# Side-chain replacements in an antibody Fv against the anti-sigma F factor antagonist

A loop phenylalanine, set among polar neighbours, marks one end of the modelled binding site on the anti-sigma F factor antagonist from Eubacteriales. The rest of the site is largely helical, with leucines and isoleucines bordered by lysines.

Target sequence: MQLKFNVEDGCLIVEMHGELDHHSAEGVRIKVDNKIEELGVNKLIFDFTGVNFMDSSGIGVIIGRYKKLKDYDGKVAVVNLKPQIKKIFELSGLFKILNEYKTVQEALLSL

Starting Fv: VH: EVQLQQSGPELVKPGASVKISCKASGYDFTGYSYNWMKQSPEKSLEWIGEISSYGGTTTDNQKFKAKATLTVDKSSSTAYMQLKSLTSEDSAVYYCARGLLDYWGQGTSVTVSS VL: DIVLTQSPASLAVSLGQRATISCRASESVQEAEINFLQWYQQKPGQPPKVLIYAADNLMSGVPARFSGSGSGTDFSLNIHPVEEDDIAMYFCQQGFSLPVTFGGGTKLEIK

Folding the sequences together gives this model.
Amino acid sequence: MQLKFNVEDGCLIVEMHGELDHHSAEGVRIKVDNKIEELGVNKLIFDFTGVNFMDSSGIGVIIGRYKKLKDYDGKVAVVNLKPQIKKIFELSGLFKILNEYKTVQEALLSL
Amino acid sequence: EVQLQQSGPELVKPGASVKISCKASGYDFTGYSYNWMKQSPEKSLEWIGEISSYGGTTTDNQKFKAKATLTVDKSSSTAYMQLKSLTSEDSAVYYCARGLLDYWGQGTSVTVSS
Amino acid sequence: DIVLTQSPASLAVSLGQRATISCRASESVQEAEINFLQWYQQKPGQPPKVLIYAADNLMSGVPARFSGSGSGTDFSLNIHPVEEDDIAMYFCQQGFSLPVTFGGGTKLEIK
């Protein structure tokens, strides 16, 4: 899993490339948490353009970031979900705690 | 249309092995993990394990670790479960299901008799 | 392992009435606002079919007379009005913690 970080309008945008699974989850968690703390942001957008597979460990990474930002009255959004990833978000119930948008720009306007 | 087609019924002797196939069609096989479940008449459903089609990694129920081996073949869009050292306790219907168990195969009956 | 205890084991209901099936988890299956609990229907000779995901979300194509409720450790499946097509076994399942576990099942009959 490769991560690229961008900041726009006080929002941390995380571009992800690879698989979000039990092999990559801990590394993603640590790097994202460090960046949140370094920047002091409370808004997070996960860009799934480069993500083809996600398992239960990936669900945990997303929930954990939601919980972290909720303590700061923050929000989490996801963009560019492939159909199989979107199905995982739906059936796991992740859309109860976060919103999907078609693009990063739409997410920025809504957060 | 989404389909998970399992191999046919197996009638085998104690001590034998069987390999059950689960062929996916109508979607991208590599986008999902595949789960296996056992259903016997005397017990509820039991989860055997899960295999990632993308990386081939498995997560096993410890109860079945010595009994079942999970594999995948991306080129044929097929998940496999091999059951070894069969006893009468292994007689059951076995199911495959994708991802978060949203779609299940039709089941494979395994009967172990002397 | 998280044990799911269903009650009752068997239920006979008149057509048009309400059926209520309970599922109690030995440990919470909730993280944040998400309950990792699903409900299945299984008719004789058929595989299980998902009715409800994330405790209270109706699967596409499932009749609206099915509904789920509950959180944490206590969950219910409701069928109202009961129809003849609802004769089946019903199972709850948790995906919160490995190993994945299922309830013992509830047989629904028409009296």

The prefixes H: and L: denote the antibody's heavy and light chains, each numbered sequentially, and unprefixed residues belong to the target. All structures and binding effects are computed rather than measured. Each mutant is compared with the baseline, the best design so far.

## Mutant 1

The replacements are H:Gly31Asn, L:Glu31Gln, L:Phe36Tyr and L:Tyr53Asn. Initially, H:Gly31 grazes Asn52, Phe53 and Gln84, and L:Glu31 forms a salt bridge with Lys67. L:Phe36 rests on Ile59 and Ile63, while framework residue L:Tyr53 hydrogen-bonds to Glu90 and covers Leu91.

Once these replacements are made, the predicted interaction is severely undermined. No reliable pose emerges, so new contacts cannot be assigned. Losing both a charge pair and an aromatic contact may contribute.

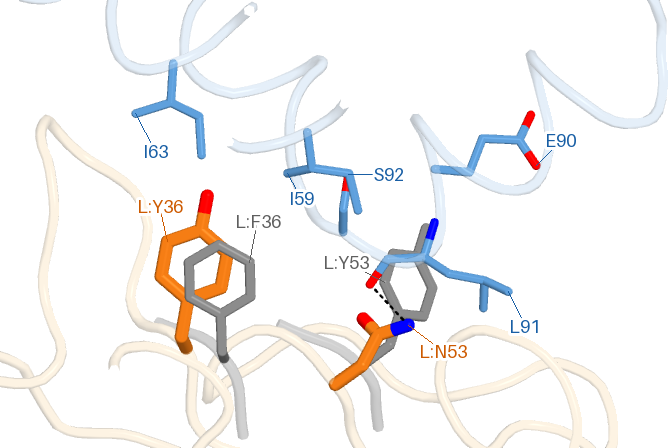
L:Phe36Tyr and L:Tyr53Asn near Ile59, Ile63, Glu90 and Leu91, with old side chains gray, new ones orange and target residues blue. These views use one predicted model apiece and draw its polar contacts as dashes; the description keeps to bonds found in a majority of the models.

## Mutant 2

This mutant combines H:Tyr32Ser, H:Asp102Gln, L:Ile34Lys and L:Phe36Tyr. H:Tyr32 touches Gln84 and H:Asp102 touches Leu91. L:Ile34, near L:Phe36 in CDR-L1, nestles among Ile63, Gly93, Leu94 and Ile97.

Predicted binding moves sharply downward, and the pose is unresolved. One plausible cost is lysine's charge in a hydrophobic patch, where it would shed water without gaining a partner.

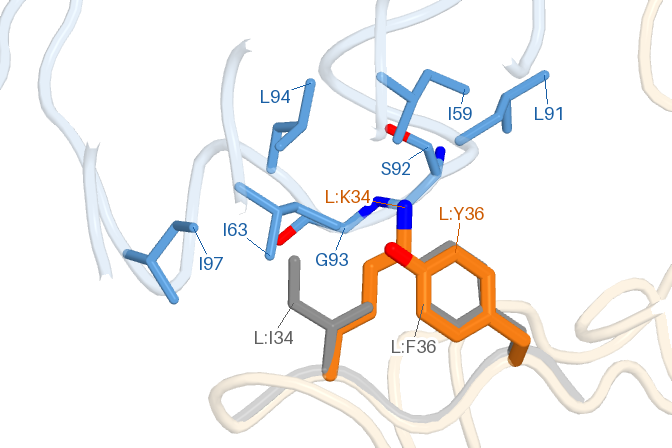
L:Ile34Lys and L:Phe36Tyr, overlaid on the baseline pose, near Ile59, Ile63, Leu94 and Ile97.

## Mutant 3

H:Ser33Asn accompanies L:Ala32Phe, L:Tyr53Lys and L:Asp56Ser. H:Ser33 meets Phe53, L:Ala32 lies against Tyr66 and Lys67, L:Tyr53 spans Glu90 and Leu91, and L:Asp56 pairs with Lys96.

Should this set be adopted, the target is expected to be held far more weakly. The model finds no dependable arrangement. Phenylalanine may crowd the helix where alanine fits, and serine cannot preserve the salt bridge.

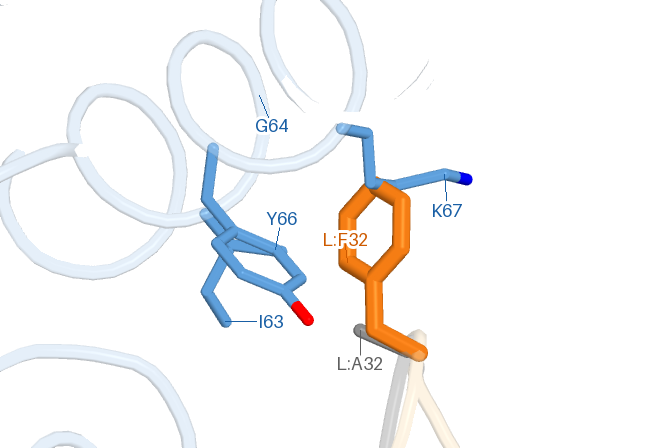
L:Ala32Phe, overlaid on the baseline pose, beside Ile63, Gly64, Tyr66 and Lys67.

## Mutant 4

Here the replacements are H:Asp102Phe, L:Phe36Met, L:Asp56Ser and L:Met59Leu. H:Asp102 and L:Met59 both contact Leu91, L:Phe36 covers Ile59 and Ile63, and L:Asp56 engages Lys96.

One would expect this mutant to bind much more weakly than the baseline. Its placement is uncertain. Three of the new side chains are hydrophobic, but their altered shapes may fit poorly, and the charge partner of Lys96 is again removed.

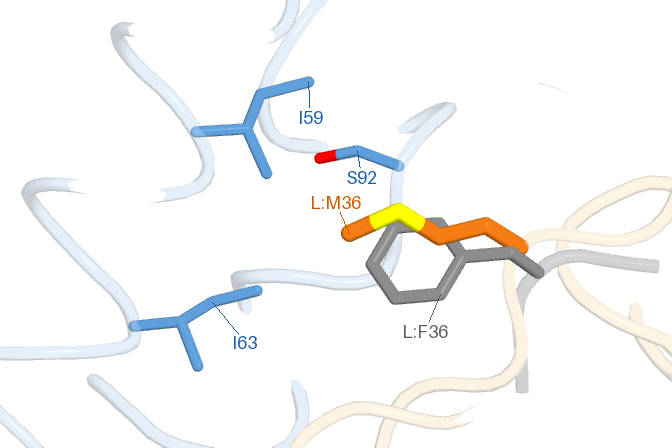
L:Phe36Met beside Ile59, Ile63 and Ser92.

## Mutant 5

H:Ser33Asn and H:Ser52Tyr enlarge two serines that touch Phe53. H:Asp102Val alters a neighbour of Leu91, and L:Glu31Met replaces the acid that lies on Ile63 and pairs with Lys67.

With these replacements made, the modelled interaction is greatly weakened, leaving no trustworthy pose. Crowding around Phe53 and loss of the salt bridge are both possible causes.

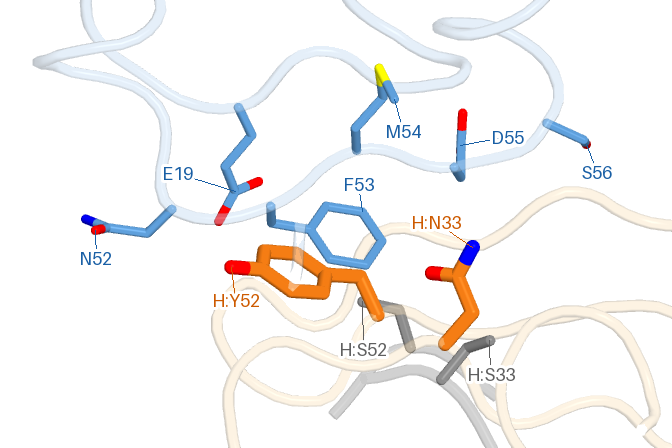
H:Ser52Tyr and H:Ser33Asn near Glu19, Asn52, Phe53 and Asp55.

## Mutant 6

This mutant carries H:Tyr32Thr, L:Ile34Tyr and L:Ala54Asn. H:Tyr32 leans on Gln84, L:Ile34 occupies the patch around Leu94, and L:Ala54 makes a backbone hydrogen bond with Lys96.

The direction of computed binding is steeply downward. New contacts cannot be read reliably, although tyrosine may be too large for the space that isoleucine fills.

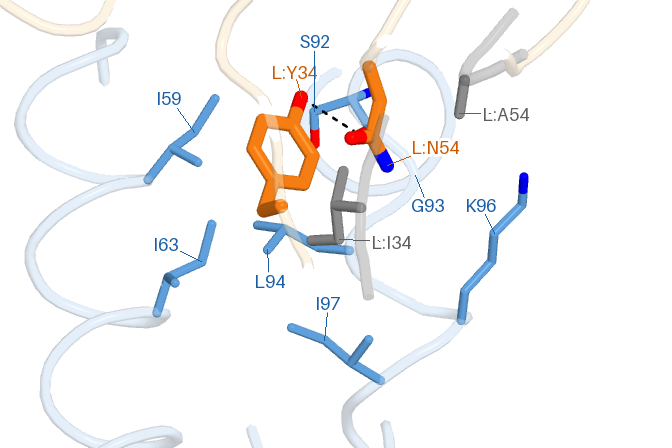
L:Ile34Tyr and L:Ala54Asn near Ile63, Leu94, Lys96 and Ile97.

## Mutant 7

H:Thr30Tyr and H:Leu100His join L:Glu33Val and L:Ala54Gln. H:Thr30 skims Phe53, and H:Leu100 of CDR-H3 sits against Ile88, Leu91 and Ser92. L:Glu33 hydrogen-bonds to Tyr66 and pairs with Lys70, while L:Ala54 has its backbone bond with Lys96.

Should these be adopted, the predicted hold on the target becomes far looser. No convincing complex results. The set plausibly mismatches two surfaces, offering polar histidine to aliphatic residues and nonpolar valine to polar partners.

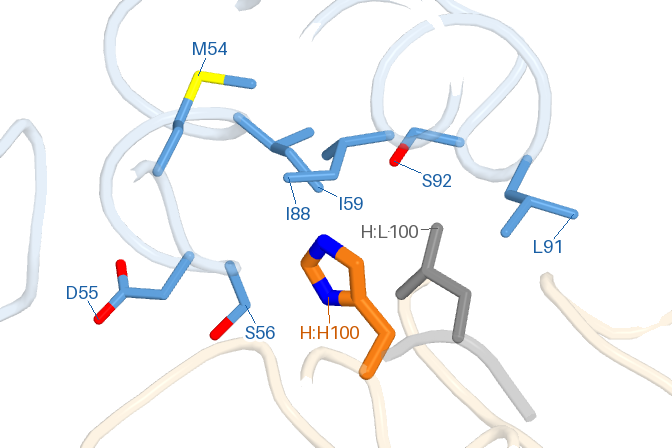
H:Leu100His near Ile59, Ile88, Leu91 and Ser92.

## Mutant 8

L:Phe36Tyr adds a hydroxyl to the ring on Ile59 and Ile63, while L:Ala54Ser and L:Asp56Leu change two CDR-L2 partners of Lys96.

One would expect far weaker binding than for the baseline, which is still the starting Fv. The pose is again indeterminate. Burying a hydroxyl against isoleucines could be costly, as could losing the salt bridge, but neither change is tested alone.

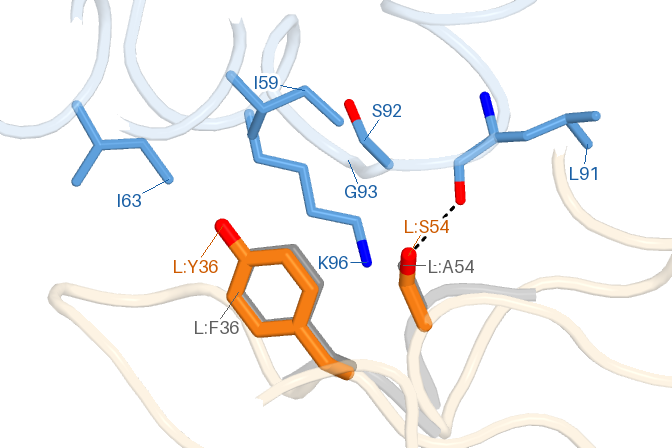
L:Ala54Ser and L:Phe36Tyr near Ile59, Ile63, Ser92 and Lys96.

## Mutant 9

The replacements are H:Gly31Lys, H:Tyr54Arg, H:Thr57Trp and L:Asn57Leu. H:Gly31 scarcely reaches the target. In CDR-H2, H:Tyr54 lies on Glu19 and Phe53, and H:Thr57 on His23. L:Asn57 hydrogen-bonds to Lys96.

Once they are made, the predicted interaction is weakened. H:Arg54 gains a salt bridge with Glu19, H:Lys31 reaches Gln84, and H:Trp57 stays on His23. L:Leu57 touches Lys96 without the hydrogen bond, a loss that may help to outweigh the new charge pair.

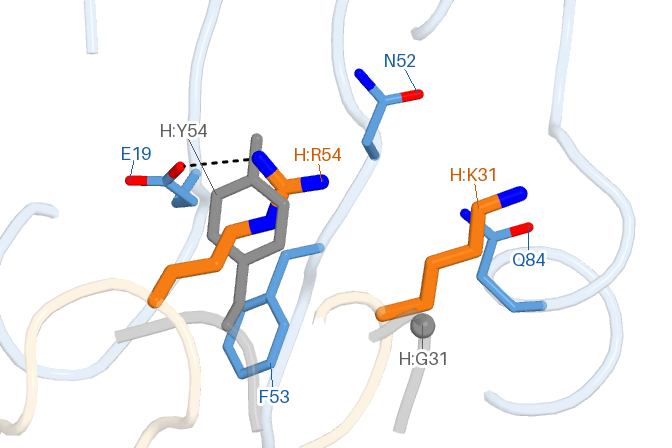
H:Tyr54Arg and H:Gly31Lys beside Glu19, Asn52, Phe53 and Gln84.

## Mutant 10

H:Tyr54Arg now appears with H:Ser52His, H:Thr57Asp and L:Asn57Ser. The original heavy-chain residues together contact Glu19, His23 and Phe53, and L:Asn57 bonds to Lys96.

Predicted binding moves upward, and this mutant becomes the baseline. H:Arg54 again pairs with Glu19, H:His52 rests on Phe53, and H:Asp57 adds a hydrogen bond to His23. L:Ser57 keeps a hydrogen bond to Lys96, while L:Ala54 trades its backbone bond for simple contact with that lysine.

Because mutant 9 shares the arginine, that replacement does not guarantee a gain. Hydrogen-bonding partners for His23 and Lys96 may make the difference, although the mutants also differ at H:31 and H:52.

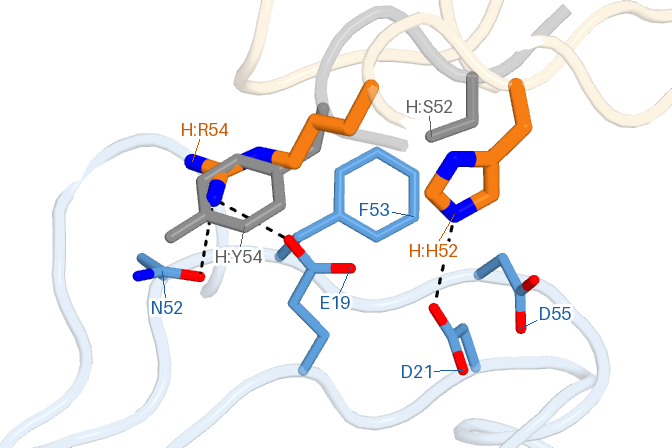
H:Tyr54Arg and H:Ser52His beside Glu19, Asp21, Asn52 and Phe53.

## Mutant 11

The new baseline receives H:Gly31His, H:Asp102Val, L:Glu31Met and L:Ile34Gln. H:Gly31 brushes Gln84, H:Asp102 meets Leu91, L:Glu31 pairs with Lys67, and L:Ile34 contacts Ile63, Leu94 and Ile97.

Should this combination be adopted, the target is predicted to be held much more weakly. No credible pose remains. Glutamine probably suits the hydrophobic patch poorly, and the replacements at H:102 and L:31, shared with mutant 5, may also contribute.

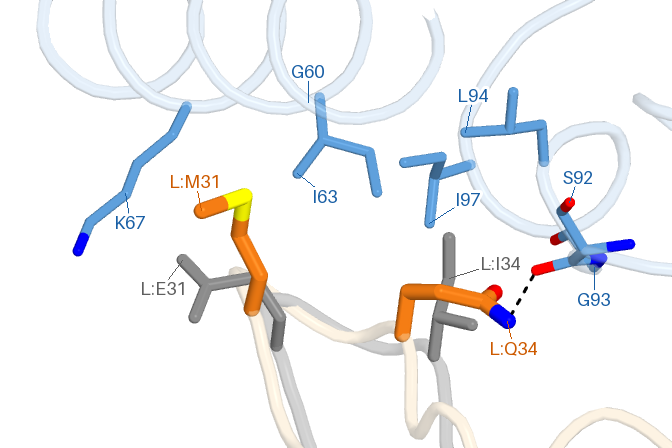
L:Ile34Gln and L:Glu31Met near Ile63, Lys67, Leu94 and Ile97.

## Mutant 12

H:Gly31Asp adds a side chain where glycine only grazes Asn52, Phe53 and Gln84. L:Phe96Ile and L:Leu98Lys change CDR-L3 residues that lack persistent target contacts.

One would expect this mutant to bind more tightly, and all three replacements pass into the baseline. H:Asp31 lies against Gln84 and hydrogen-bonds to it. L:Ile96 makes no lasting contact, and L:Lys98 just brushes Ser56. Elsewhere, H:His52 gains contact with Asp21, and H:Arg54 bonds to the backbone of Asn52. A carboxylate accepting a hydrogen bond from the Gln84 amide is the simplest explanation, though indirect CDR-L3 effects remain possible.

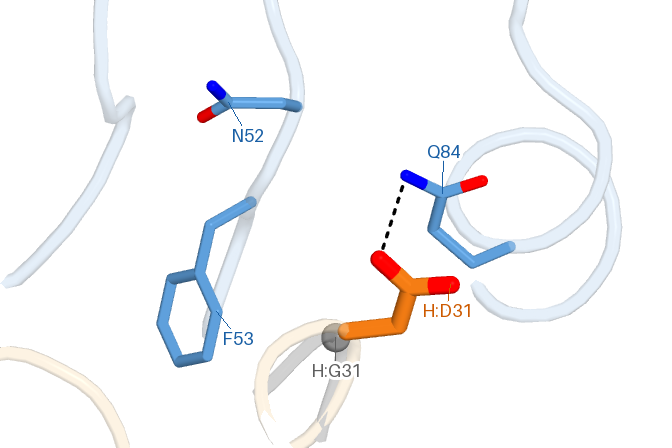
H:Gly31Asp beside Asn52, Phe53 and Gln84.

## Mutant 13

This mutant combines H:Tyr32Phe, H:His52Asn, L:Gln30Arg and L:Val100Leu. H:Tyr32 touches Gln84, while H:His52 hydrogen-bonds to Asp21 and contacts His22 and Phe53. Neither light-chain residue consistently meets the target.

Once these are made, the predicted interaction is roughly preserved, and the baseline is retained. H:Phe32 contacts Gln84 and Lys87, and H:Asn52 keeps the Asp21 bond and the Phe53 contact. The new light-chain residues remain disengaged, while L:Ile34 loses Ile63 and L:Phe36 loses Ile59. Keeping the ring at H:32 and the hydrogen bond at H:52 may explain the tolerance.

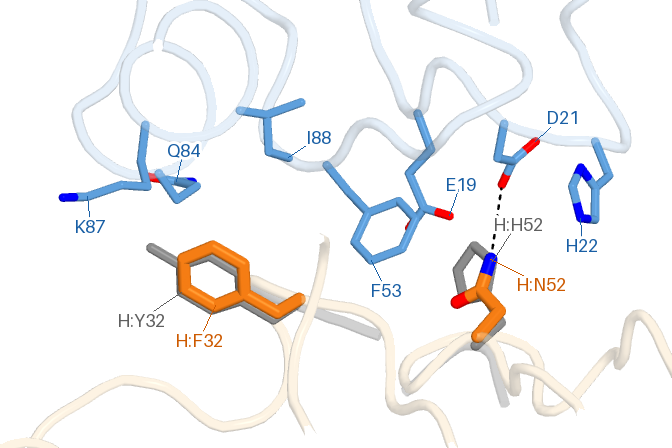
H:His52Asn and H:Tyr32Phe near Asp21, His22, Phe53, Gln84 and Lys87.

## Mutant 14

H:Leu100Tyr and H:Asp102Arg enlarge the CDR-H3 residues on Leu91. L:Glu31Arg reverses the charge facing Lys67, and L:Ile34Leu reshapes the contact with Ile63, Leu94 and Ile97.

Computed binding falls steeply, with no well-defined pose. Repulsion from Lys67 and crowding near Leu91 are likely contributors, so the conservative leucine replacement cannot be judged separately.

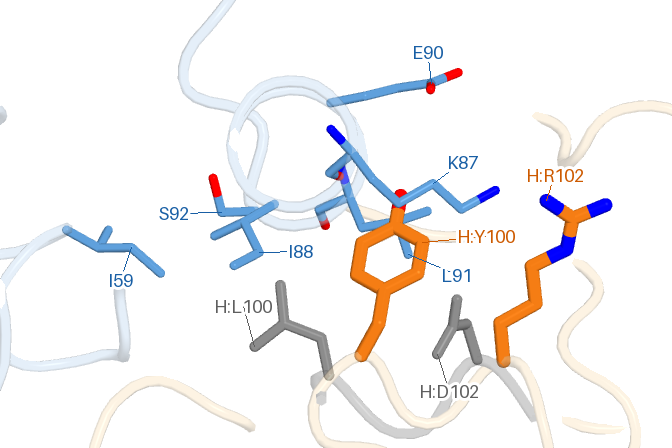
H:Leu100Tyr and H:Asp102Arg, overlaid on the baseline pose, near Ile88, Glu90, Leu91 and Ser92.

## Mutant 15

The replacements are H:His52Tyr, H:Arg54Asp and H:Asp102His. In the baseline, H:His52 bonds to Asp21, H:Arg54 engages Glu19 and Asn52, and H:Asp102 touches Leu91.

Should they be adopted, the target is expected to be held far more weakly. H:Tyr52 bonds to Asp55 instead of Asp21, and H:His102 stays on Leu91. H:Asp54 loses the arginine's bonds and places a negative charge close to Glu19. This switch from attraction to repulsion is the likeliest cause, though it is not isolated.

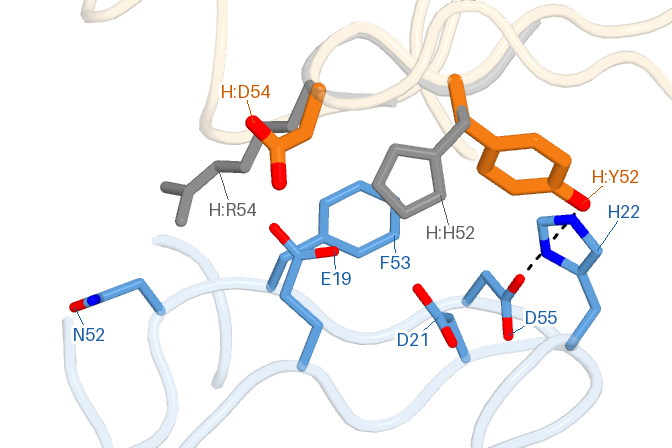
H:His52Tyr and H:Arg54Asp near Glu19, Asp21, Asn52, Phe53 and Asp55.

## The final design and what the target favors

Mutant 12 is the best design overall, with far stronger predicted binding than the starting Fv. It carries H:Gly31Asp, H:Ser52His, H:Tyr54Arg, H:Thr57Asp, L:Asn57Ser, L:Phe96Ile and L:Leu98Lys.

Final Fv: VH: EVQLQQSGPELVKPGASVKISCKASGYDFTDYSYNWMKQSPEKSLEWIGEIHSRGGDTTDNQKFKAKATLTVDKSSSTAYMQLKSLTSEDSAVYYCARGLLDYWGQGTSVTVSS VL: DIVLTQSPASLAVSLGQRATISCRASESVQEAEINFLQWYQQKPGQPPKVLIYAADSLMSGVPARFSGSGSGTDFSLNIHPVEEDDIAMYFCQQGISKPVTFGGGTKLEIK

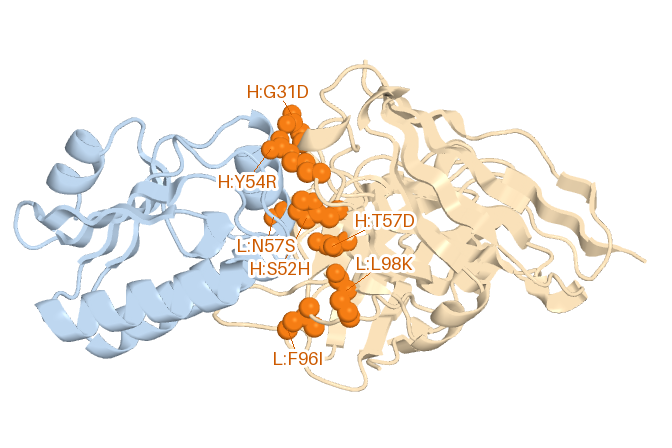
The final complex, with the target pale blue, the binder pale orange and side chains that differ from the start as orange spheres.

Because replacements always come in groups, preferences at single positions are inferences. On the helices, the predictions favor keeping the original hydrophobic contacts: H:Leu100 on Ile88 and Leu91, L:Ile34 and L:Phe36 around Ile63, and L:Tyr53 and L:Met59 on Leu91. They also favor acids at L:31, L:33 and L:56, facing Lys67, Lys70 and Lys96 respectively.

The predicted gains accompany better polar matching around Phe53. The favored pattern is arginine at H:54 for Glu19 and Asn52, aspartates at H:57 and H:31 for His23 and Gln84, and histidine or asparagine at H:52 for Asp21. Across the site, a small hydrogen-bonding residue at L:57 appears to suit Lys96.

The predictions disfavor combinations that put polar or oversized side chains into the hydrophobic contacts, remove salt bridges, or bring like charges to Glu19 or Lys67. Every mutant replacing H:Asp102 also fares much worse, although its contact with Leu91 does not explain why.